Mutating a nanobody against a MazG domain protein

The target is a protein from the Patescibacteria group that contains the putative catalytic core domain of the NTP pyrophosphohydrolase MazG. The site spans helices and loops, and mixes acidic, basic and hydrophobic side chains.

Target sequence: MKTIQEWQKIISEATNRKFPNNVNKSQMDRVKSIKEQLEDVENSLKVEQGLLKNDDHAHQDPDHRIAALIANIFILAEMRGSKIEKELEKVLSWFQQTKV

Starting nanobody (VHH) sequence: QVQLVESGGGLVQAGGSLRLSCAASGRTSSIYATGWFRQAPGKEREIVGAIRRSTGRTYYADSVRGRVTISRDYAQNTVYLQMNSLKPEDTAVYYCAAIIAGFGVTRGDEDYYDYWGQGTQVTVSS

A model of the two together, with the target as the first chain:
Amino acid sequence: MKTIQEWQKIISEATNRKFPNNVNKSQMDRVKSIKEQLEDVENSLKVEQGLLKNDDHAHQDPDHRIAALIANIFILAEMRGSKIEKELEKVLSWFQQTKV
Amino acid sequence: QVQLVESGGGLVQAGGSLRLSCAASGRTSSIYATGWFRQAPGKEREIVGAIRRSTGRTYYADSVRGRVTISRDYAQNTVYLQMNSLKPEDTAVYYCAAIIAGFGVTRGDEDYYDYWGQGTQVTVSS
């Protein structure tokens, strides 16, 4: 089983191998791609609910679109050198705080 | 493997209209999005607009917004570019192109398009 840090690196390396010019793109360019993948998640749910027509079931599975969105977020995190697991621990700690 | 063939180009007078077609063949079910690009003489190729194959959602460049419409015939694997109120600056070679890998892409960025047609000339006379 891969850690989040391992997924972050592997996804970024594979994407840059497919699209070599990605090394010249900015973090804000990646944000644009993230927005498009979020739109795809939204539309996949609308298709599932019958609110939007789709003739291509393989590309509209909501779980696949969620994974694509996460992959794009990992690419941005890798560009920033982010330690996402450590940041998630901080988020979890905030939710778990108990006051006396 | 996808093949794309543009058609419908030609000479048109300013203020006129023209519809371009992009016929896709081969593994067309693998297409994530189809885009229309244009290249005027001495200029860099630029996005005109794109359409998501599965949903028909469109994107248009600001330079053509309100004057173009991209549509599809899903059953015939054909994408159309309808251009209205044509101006001499619309004179260019028009290309259709397809994105196959719909992960980590931006439809307005030509670097993500895997397959390209050979182009069709549009000339707008003044």
């Amino acid at each position: 089983m891969k850690t989040i840090q391992e997924w972050q690196k592997i996804i970024s390396e594979a994407t840059n191998r497919k699209f070599p010019n990605n090394v010249n793109k900015s973090q804000m360019d990646r944000v644009k791609s993230i927005k498009e993948q979020l739109e795809d998640v939204e539309n996949s749910l609308k298709v599932e609910q019958g609110l939007l027509k789709n003739d291509d079931h393989a590309h509209q599975d909501p779980d696949h679109r969620i994974a694509a969105l996460i992959a794009n977020i990992f690419i941005l995190a890798e560009m920033r050198g982010s330690k996402i697991e450590k940041e998630l621990e901080k988020v979890l700690s905030w939710f778990q705080q108990t006051k006396v | 493997q996808v093949q794309l063939v543009e058609s419908g180009g030609g000479l048109v007078q300013a203020g006129g209209s023209l519809r371009l077609s992009c016929a896709a063949s081969g593994r067309t079910s693998s297409i994530y999005a189809t885009g229309w690009f244009r290249q005027a003489p001495g200029k860099e190729r630029e996005i005109v607009g794109a359409i998501r194959r599965s949903t028909g959602r469109t994107y248009y460049a600001d330079s053509v917004r309100g004057r173009v419409t991209i549509s599809r015939d899903y059953a015939q694997n054909t994408v159309y570019l309808q251009m209205n109120s044509l101006k001499p600056e619309d004179t260019a070679v028009y290309y259709c192109a397809a994105i196959i890998a719909g992960f980590g892409v931006t439809r307005g960025d030509e670097d993500y398009y895997d397959y390209w047609g050979q182009g069709t000339q549009v000339t707008v006379s003044s």

All structures here are computed, and each mutation's effect is inferred from the predicted interface, with nothing measured. Residues are numbered sequentially along each chain, without an antibody numbering scheme. Each step alters the template, the best design so far, which at first is the starting nanobody.

Step 1. The short version for R57H: likely no change in predicted binding. In CDR2, Arg57 forms a salt bridge with target Glu39, while histidine hydrogen-bonds to that glutamate and rests against it. One polar contact apparently substitutes for the other. The template keeps arginine.

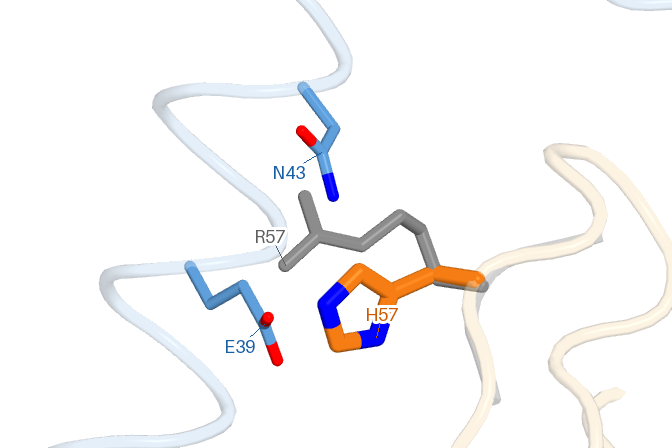
R57H beside target Glu39 and Asn43, with the old side chain gray, the new one orange and target residues blue. Throughout, dashed lines are the polar contacts of just the one model drawn; the text follows the consensus of the predictions, so the two can differ.

Step 2. Under the S30G variant, interaction with the target is predicted to be unaffected. Ser30 in CDR1 only grazes target His59, and glycine makes a backbone hydrogen bond to it. The serine side chain seems to contribute little, and the template is unchanged.

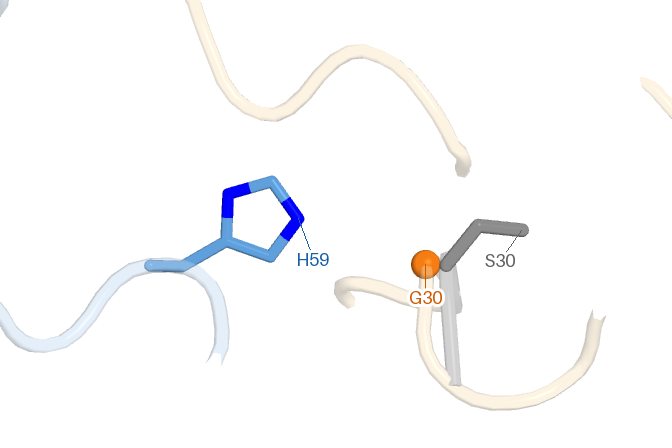
S30G beside target His59.

Step 3. The model estimates that D111I diminishes binding. Asp111 in CDR3 lies against target Asn21 and Lys25, hydrogen-bonding to the first and forming a salt bridge with the second. Isoleucine's side chain can make neither bond, a plausible cost, though the variant cannot be placed reliably. Asp111 stays.

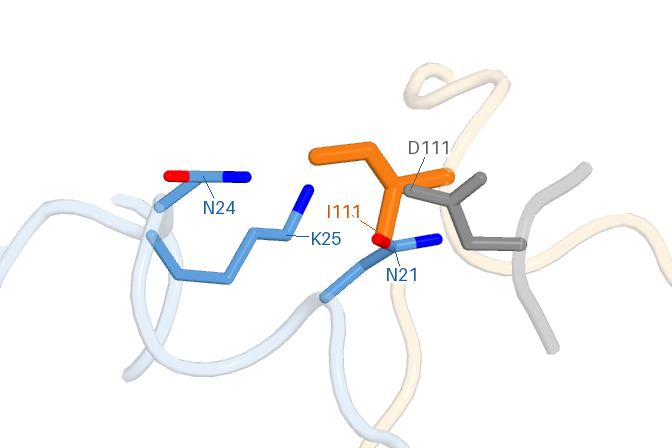
D111I with target Asn21, Asn24 and Lys25.

Step 4. If F103M and D111E are engineered in together, the target is expected to find the nanobody a looser partner. In the template's CDR3, Phe103 rests on target Ala68 and Asp111 pairs with target Lys25. The new contacts are uncertain, and this step cannot divide the blame. Neither mutation is kept.

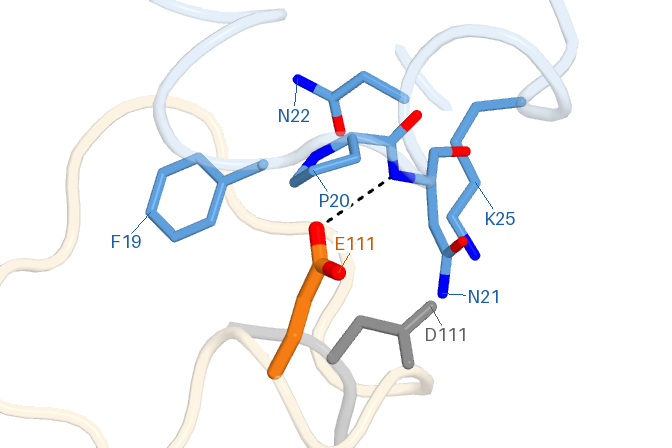
D111E with target Phe19, Asn21, Asn22 and Lys25.

Step 5. The S54F variant seems, as modelled, to bind less strongly than the template. Ser54 in CDR2 nestles against target Gln60 and hydrogen-bonds to it. Phenylalanine removes the hydroxyl and brings a large ring into polar surroundings. Either could matter, but no dependable pose is available to check. Serine stays.

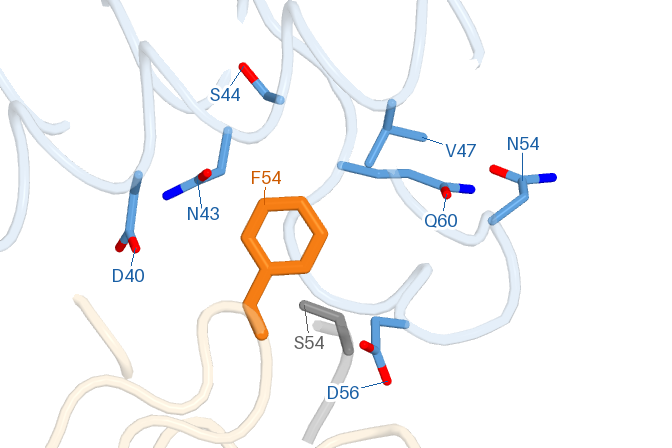
S54F with target Asp40, Asn43, Asn54, Asp56 and Gln60.

Step 6. Relative to the template, D111P is predicted to disfavor complex formation. Like isoleucine, proline lacks the carboxylate that engages target Asn21 and Lys25, and it also constrains the backbone. Its placement is unresolved, so this explanation is an inference. The mutation is dropped.

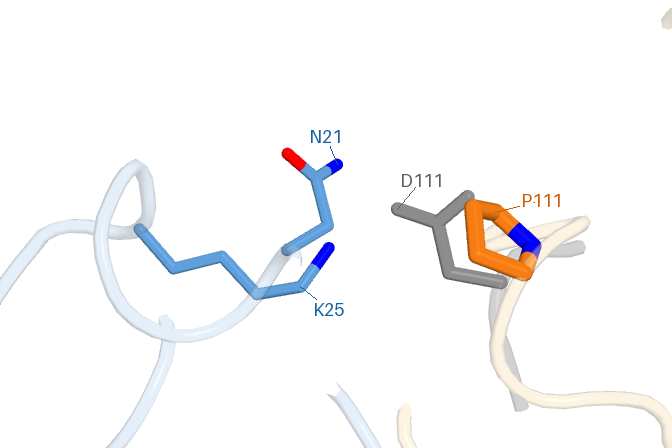
D111P laid onto the earlier design's pose, with target Asn21 and Lys25.

Step 7. The short version for G102N: likely worse binding, by prediction. The backbone of Gly102 in CDR3 hydrogen-bonds to target Gln37 and Arg65. Such a close approach may leave no room for a side chain, although the variant's structure is too uncertain to show it. Glycine remains.

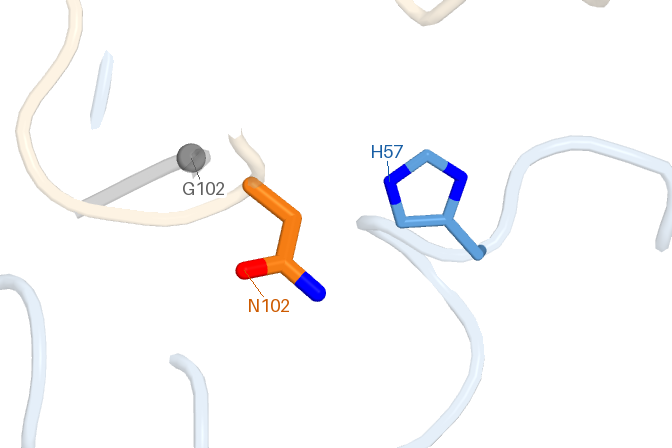
G102N with target His57.

Step 8. Under the R52K variant, the modelled interaction is essentially unaffected. Arg52 in CDR2 pairs with target Asp40 but sits near the like charge of target Arg65. Lysine keeps that salt bridge, adds another to target Glu39 and hydrogen-bonds to the backbone of target Glu36. Binder Thr55 meanwhile loses contact with target Leu52, perhaps offsetting the gain. The template stands.

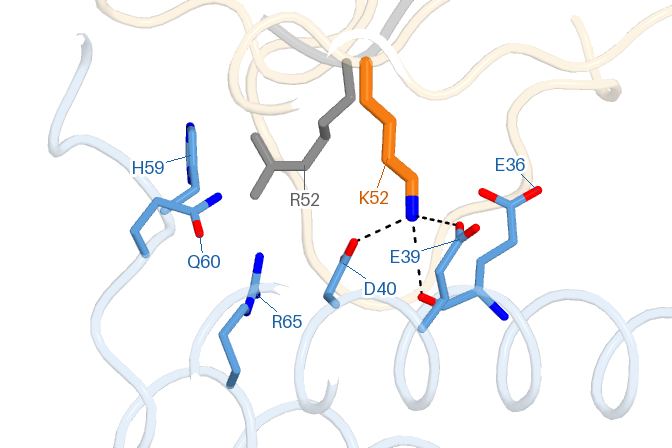
R52K with target Glu36, Glu39, Asp40 and Arg65.

Step 9. The model estimates that D111W weakens binding. No trustworthy arrangement emerges for the variant. Tryptophan offers ample packing surface, but this apparently cannot replace a small, charged group beside target Asn21 and Lys25. Aspartate is retained.

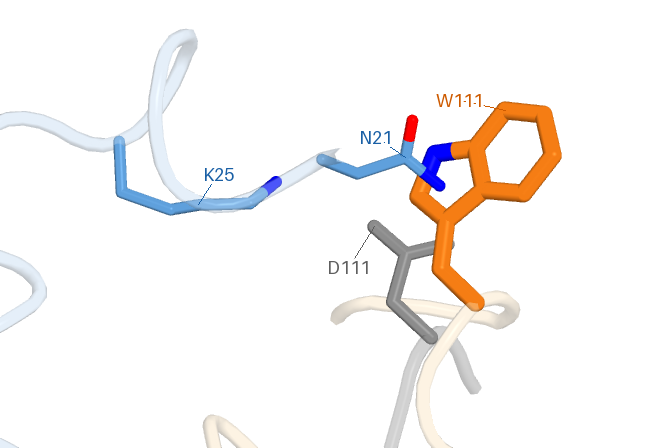
D111W with target Asn21 and Lys25.

Step 10. If D111E alone is introduced, the nanobody is expected to be a looser partner. Glutamate preserves the charge that pairs with target Lys25 but is one methylene longer. Its contacts are unclear, yet the result suggests that reach matters as well as charge. This mutation could also account for step 4 by itself, and it is not kept.

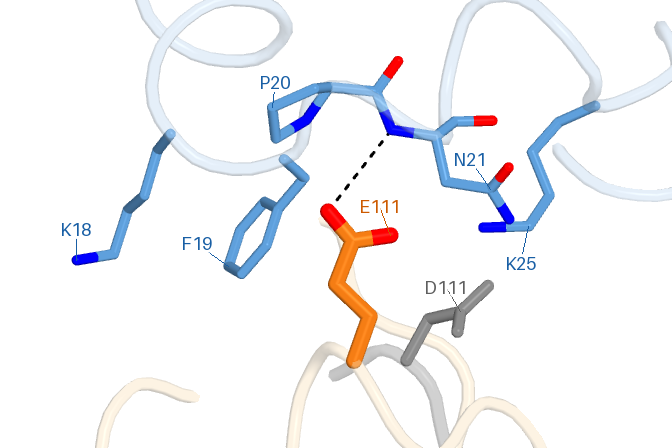
D111E with target Lys18, Phe19, Asn21 and Lys25.

Step 11. The S30D variant appears in the prediction to bind less strongly than the template. Ser30 only brushes target His59, and aspartate cannot be positioned with confidence, so the contacts do not explain the loss. Since glycine is tolerated, the added charge or bulk may be responsible. Serine stays.

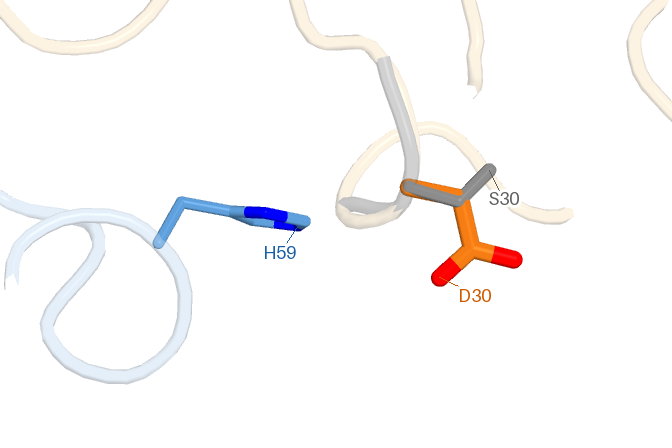
S30D laid onto the earlier design's pose, with target His59.

Step 12. Relative to the template, Y112F is computed to disfavor the complex. Tyr112 in CDR3 lies against target Phe19 and Lys25 and hydrogen-bonds to target Asn22. Only the hydroxyl is removed, which implicates that bond, though the variant's geometry is doubtful. Tyrosine is retained.

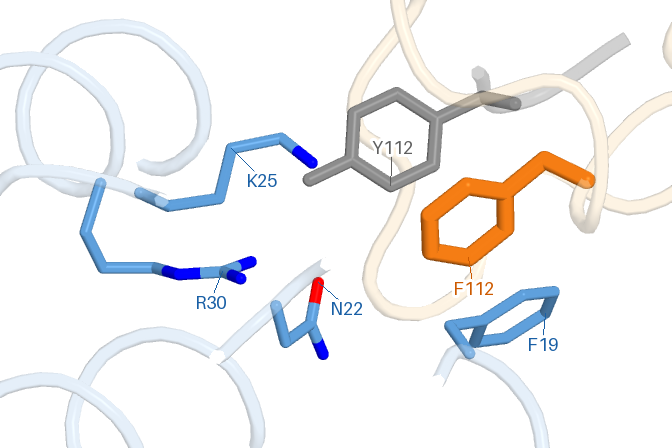
Y112F with target Phe19, Asn22, Lys25 and Arg30.

Step 13. The short version for Y32S: weaker binding is expected. Tyr32 in CDR1 leans on target Asp40 and hydrogen-bonds to it. Serine also has a hydroxyl but is probably too short to span the gap, and the model settles on no clear pose. The template keeps tyrosine.

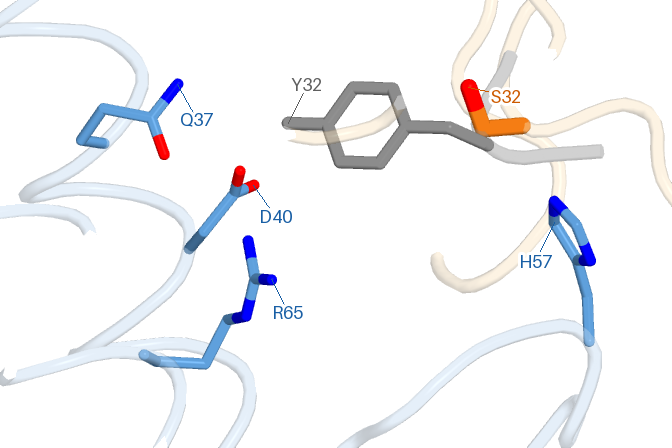
Y32S with target Gln37, Asp40, His57 and Arg65.

Step 14. Under the F103Q variant, interaction is predicted to be disfavored. Binder Phe103 makes hydrophobic contact with target Ala68. Where glutamine would sit is uncertain, but a flexible polar amide is plausibly a poor match for that surface. Phenylalanine stays.

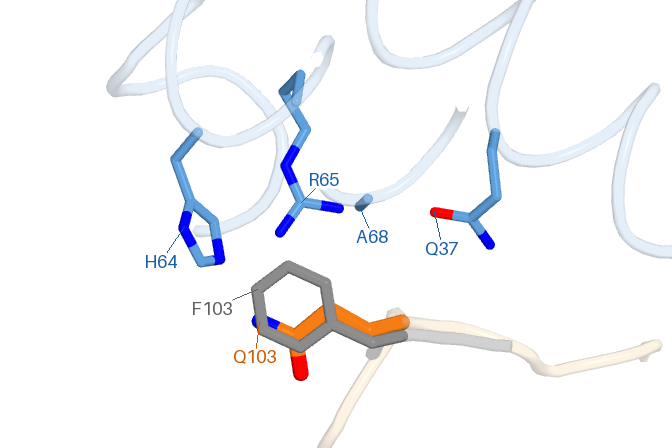
F103Q with target Gln37, His64, Arg65 and Ala68.

Step 15. The model estimates that D114E boosts binding. Either acid at this CDR3 position forms a salt bridge with target Lys18. With glutamate, binder Ala101 also settles against target Phe19, and binder Tyr112 against target Asn22. The longer side chain may let the loop seat more closely while holding the charge pair. This variant becomes the template.

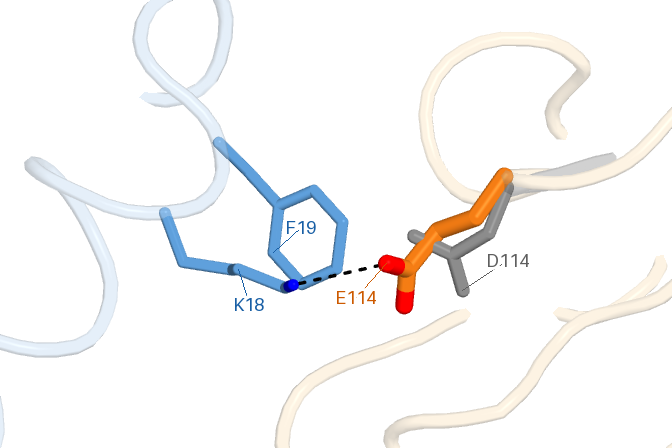
D114E with target Lys18 and Phe19.

Step 16. If R52K and R107S are engineered in together, the target is expected to find the nanobody a tighter partner. Lys52 keeps the salt bridge to target Asp40 and adds one to target Glu36, while giving up arginine's bond to the target His59 backbone and its proximity to target Arg65. In CDR3, Arg107 pairs with target Glu36 and Glu39, whereas serine hydrogen-bonds to Glu36 through side chain and backbone. Binder Tyr32 gains a bond to that same glutamate, and binder Arg53 moves from target Asp56 to target His57.

Lysine may be taking over the acidic patch as Arg107 vacates it. However, R52K alone is neutral on the earlier template and R107S is not tried alone, so credit goes to the pair. Both are carried forward.

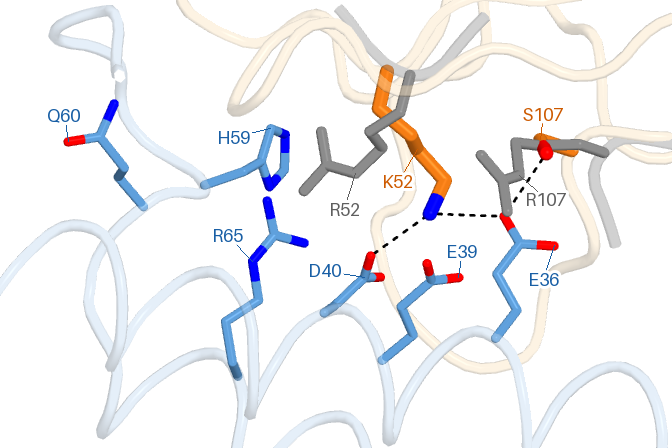
R52K and R107S with target Glu36, Glu39, Asp40, His59 and Arg65.

Step 17. The T106P variant seems, as modelled, to bind more strongly than the template. Thr106 in CDR3 skims target Asp29, Lys32, Ser33 and Glu36, while proline rests against Glu36. Binder Lys52 adds a salt bridge to target Glu39 and shifts its packing to target Asp40. The backbone of binder Arg53 bonds to target Asn54, though binder Tyr32 loses bonds to target Glu36 and Gln37. Proline may hold the loop in a shape that suits the helix, and it joins the template.

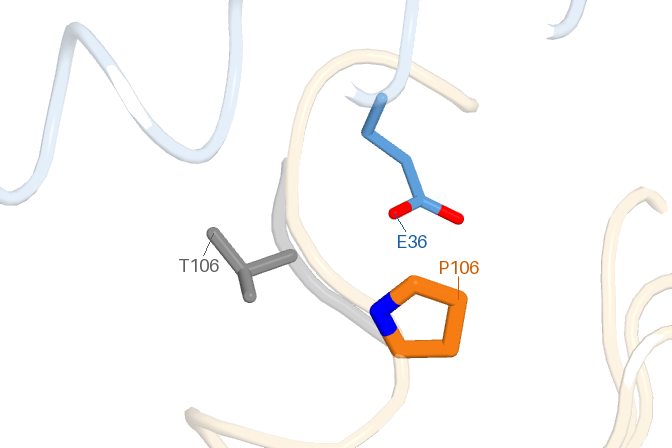
T106P beside target Glu36, with the old binder laid onto the new pose.

Step 18. Relative to the template, S54G is predicted to disfavor complex formation. Binder Ser54 now hydrogen-bonds to target Asp40 and, through its backbone, to target Asn54. Glycine makes only glancing contact with target Asn54, Asp55 and His57. Binder Arg53 and Phe103 also lose backbone bonds, despite some new packing on target Glu36 and Glu39. Together with S54F, this suggests a need for a small polar side chain. Serine stays.

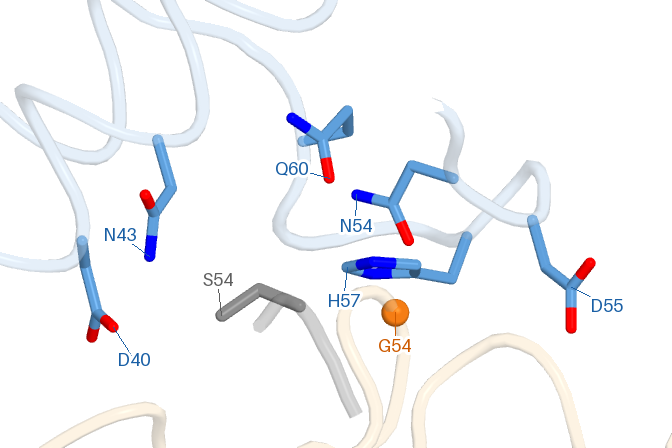
S54G with target Asp40, Asn54, Asp55 and His57.

The best design carries R52K, T106P, R107S and D114E. Its predicted binding is far better than that of the starting nanobody, with moderate confidence in the modelled interface.

Final sequence: QVQLVESGGGLVQAGGSLRLSCAASGRTSSIYATGWFRQAPGKEREIVGAIKRSTGRTYYADSVRGRVTISRDYAQNTVYLQMNSLKPEDTAVYYCAAIIAGFGVPSGDEDYYEYWGQGTQVTVSS

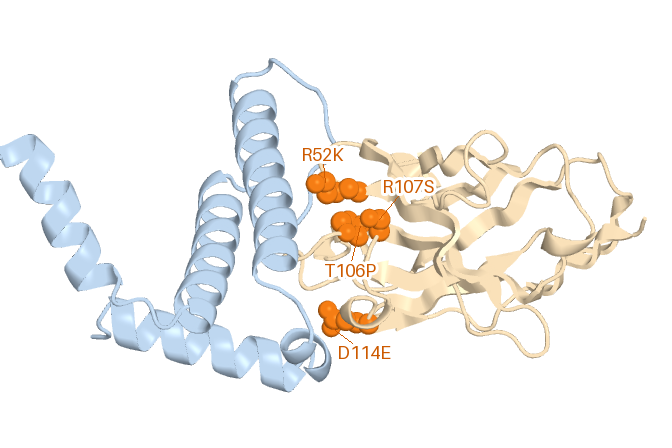
The final complex, with the target pale blue, the binder pale orange and side chains that differ from the start as orange spheres.

Against this target, the predictions favor matched charges with suitable reach. The acidic patch of target Glu36, Glu39 and Asp40 is best met by binder Lys52 together with a small, polar Ser107, supported by Pro106 and the hydroxyls of Tyr32 and Ser54. The target stretch from Lys18 to Lys25 favors a longer acid at binder position 114, a short one at 111 and tyrosine at 112. Binder Asp111 ends up only resting on target Asn21, so its original salt bridge may not fully explain that preference. Binder position 102 favors glycine, and 103 a hydrophobic ring, which in the final model lies against target Thr15, Phe19 and Ile75.

On the binder, the predictions argue against replacing Asp111 even with glutamate, removing the Tyr112 hydroxyl, shortening Tyr32, enlarging Gly102, making position 103 polar, putting aspartate at 30, or exchanging Ser54 for either a bulky ring or glycine.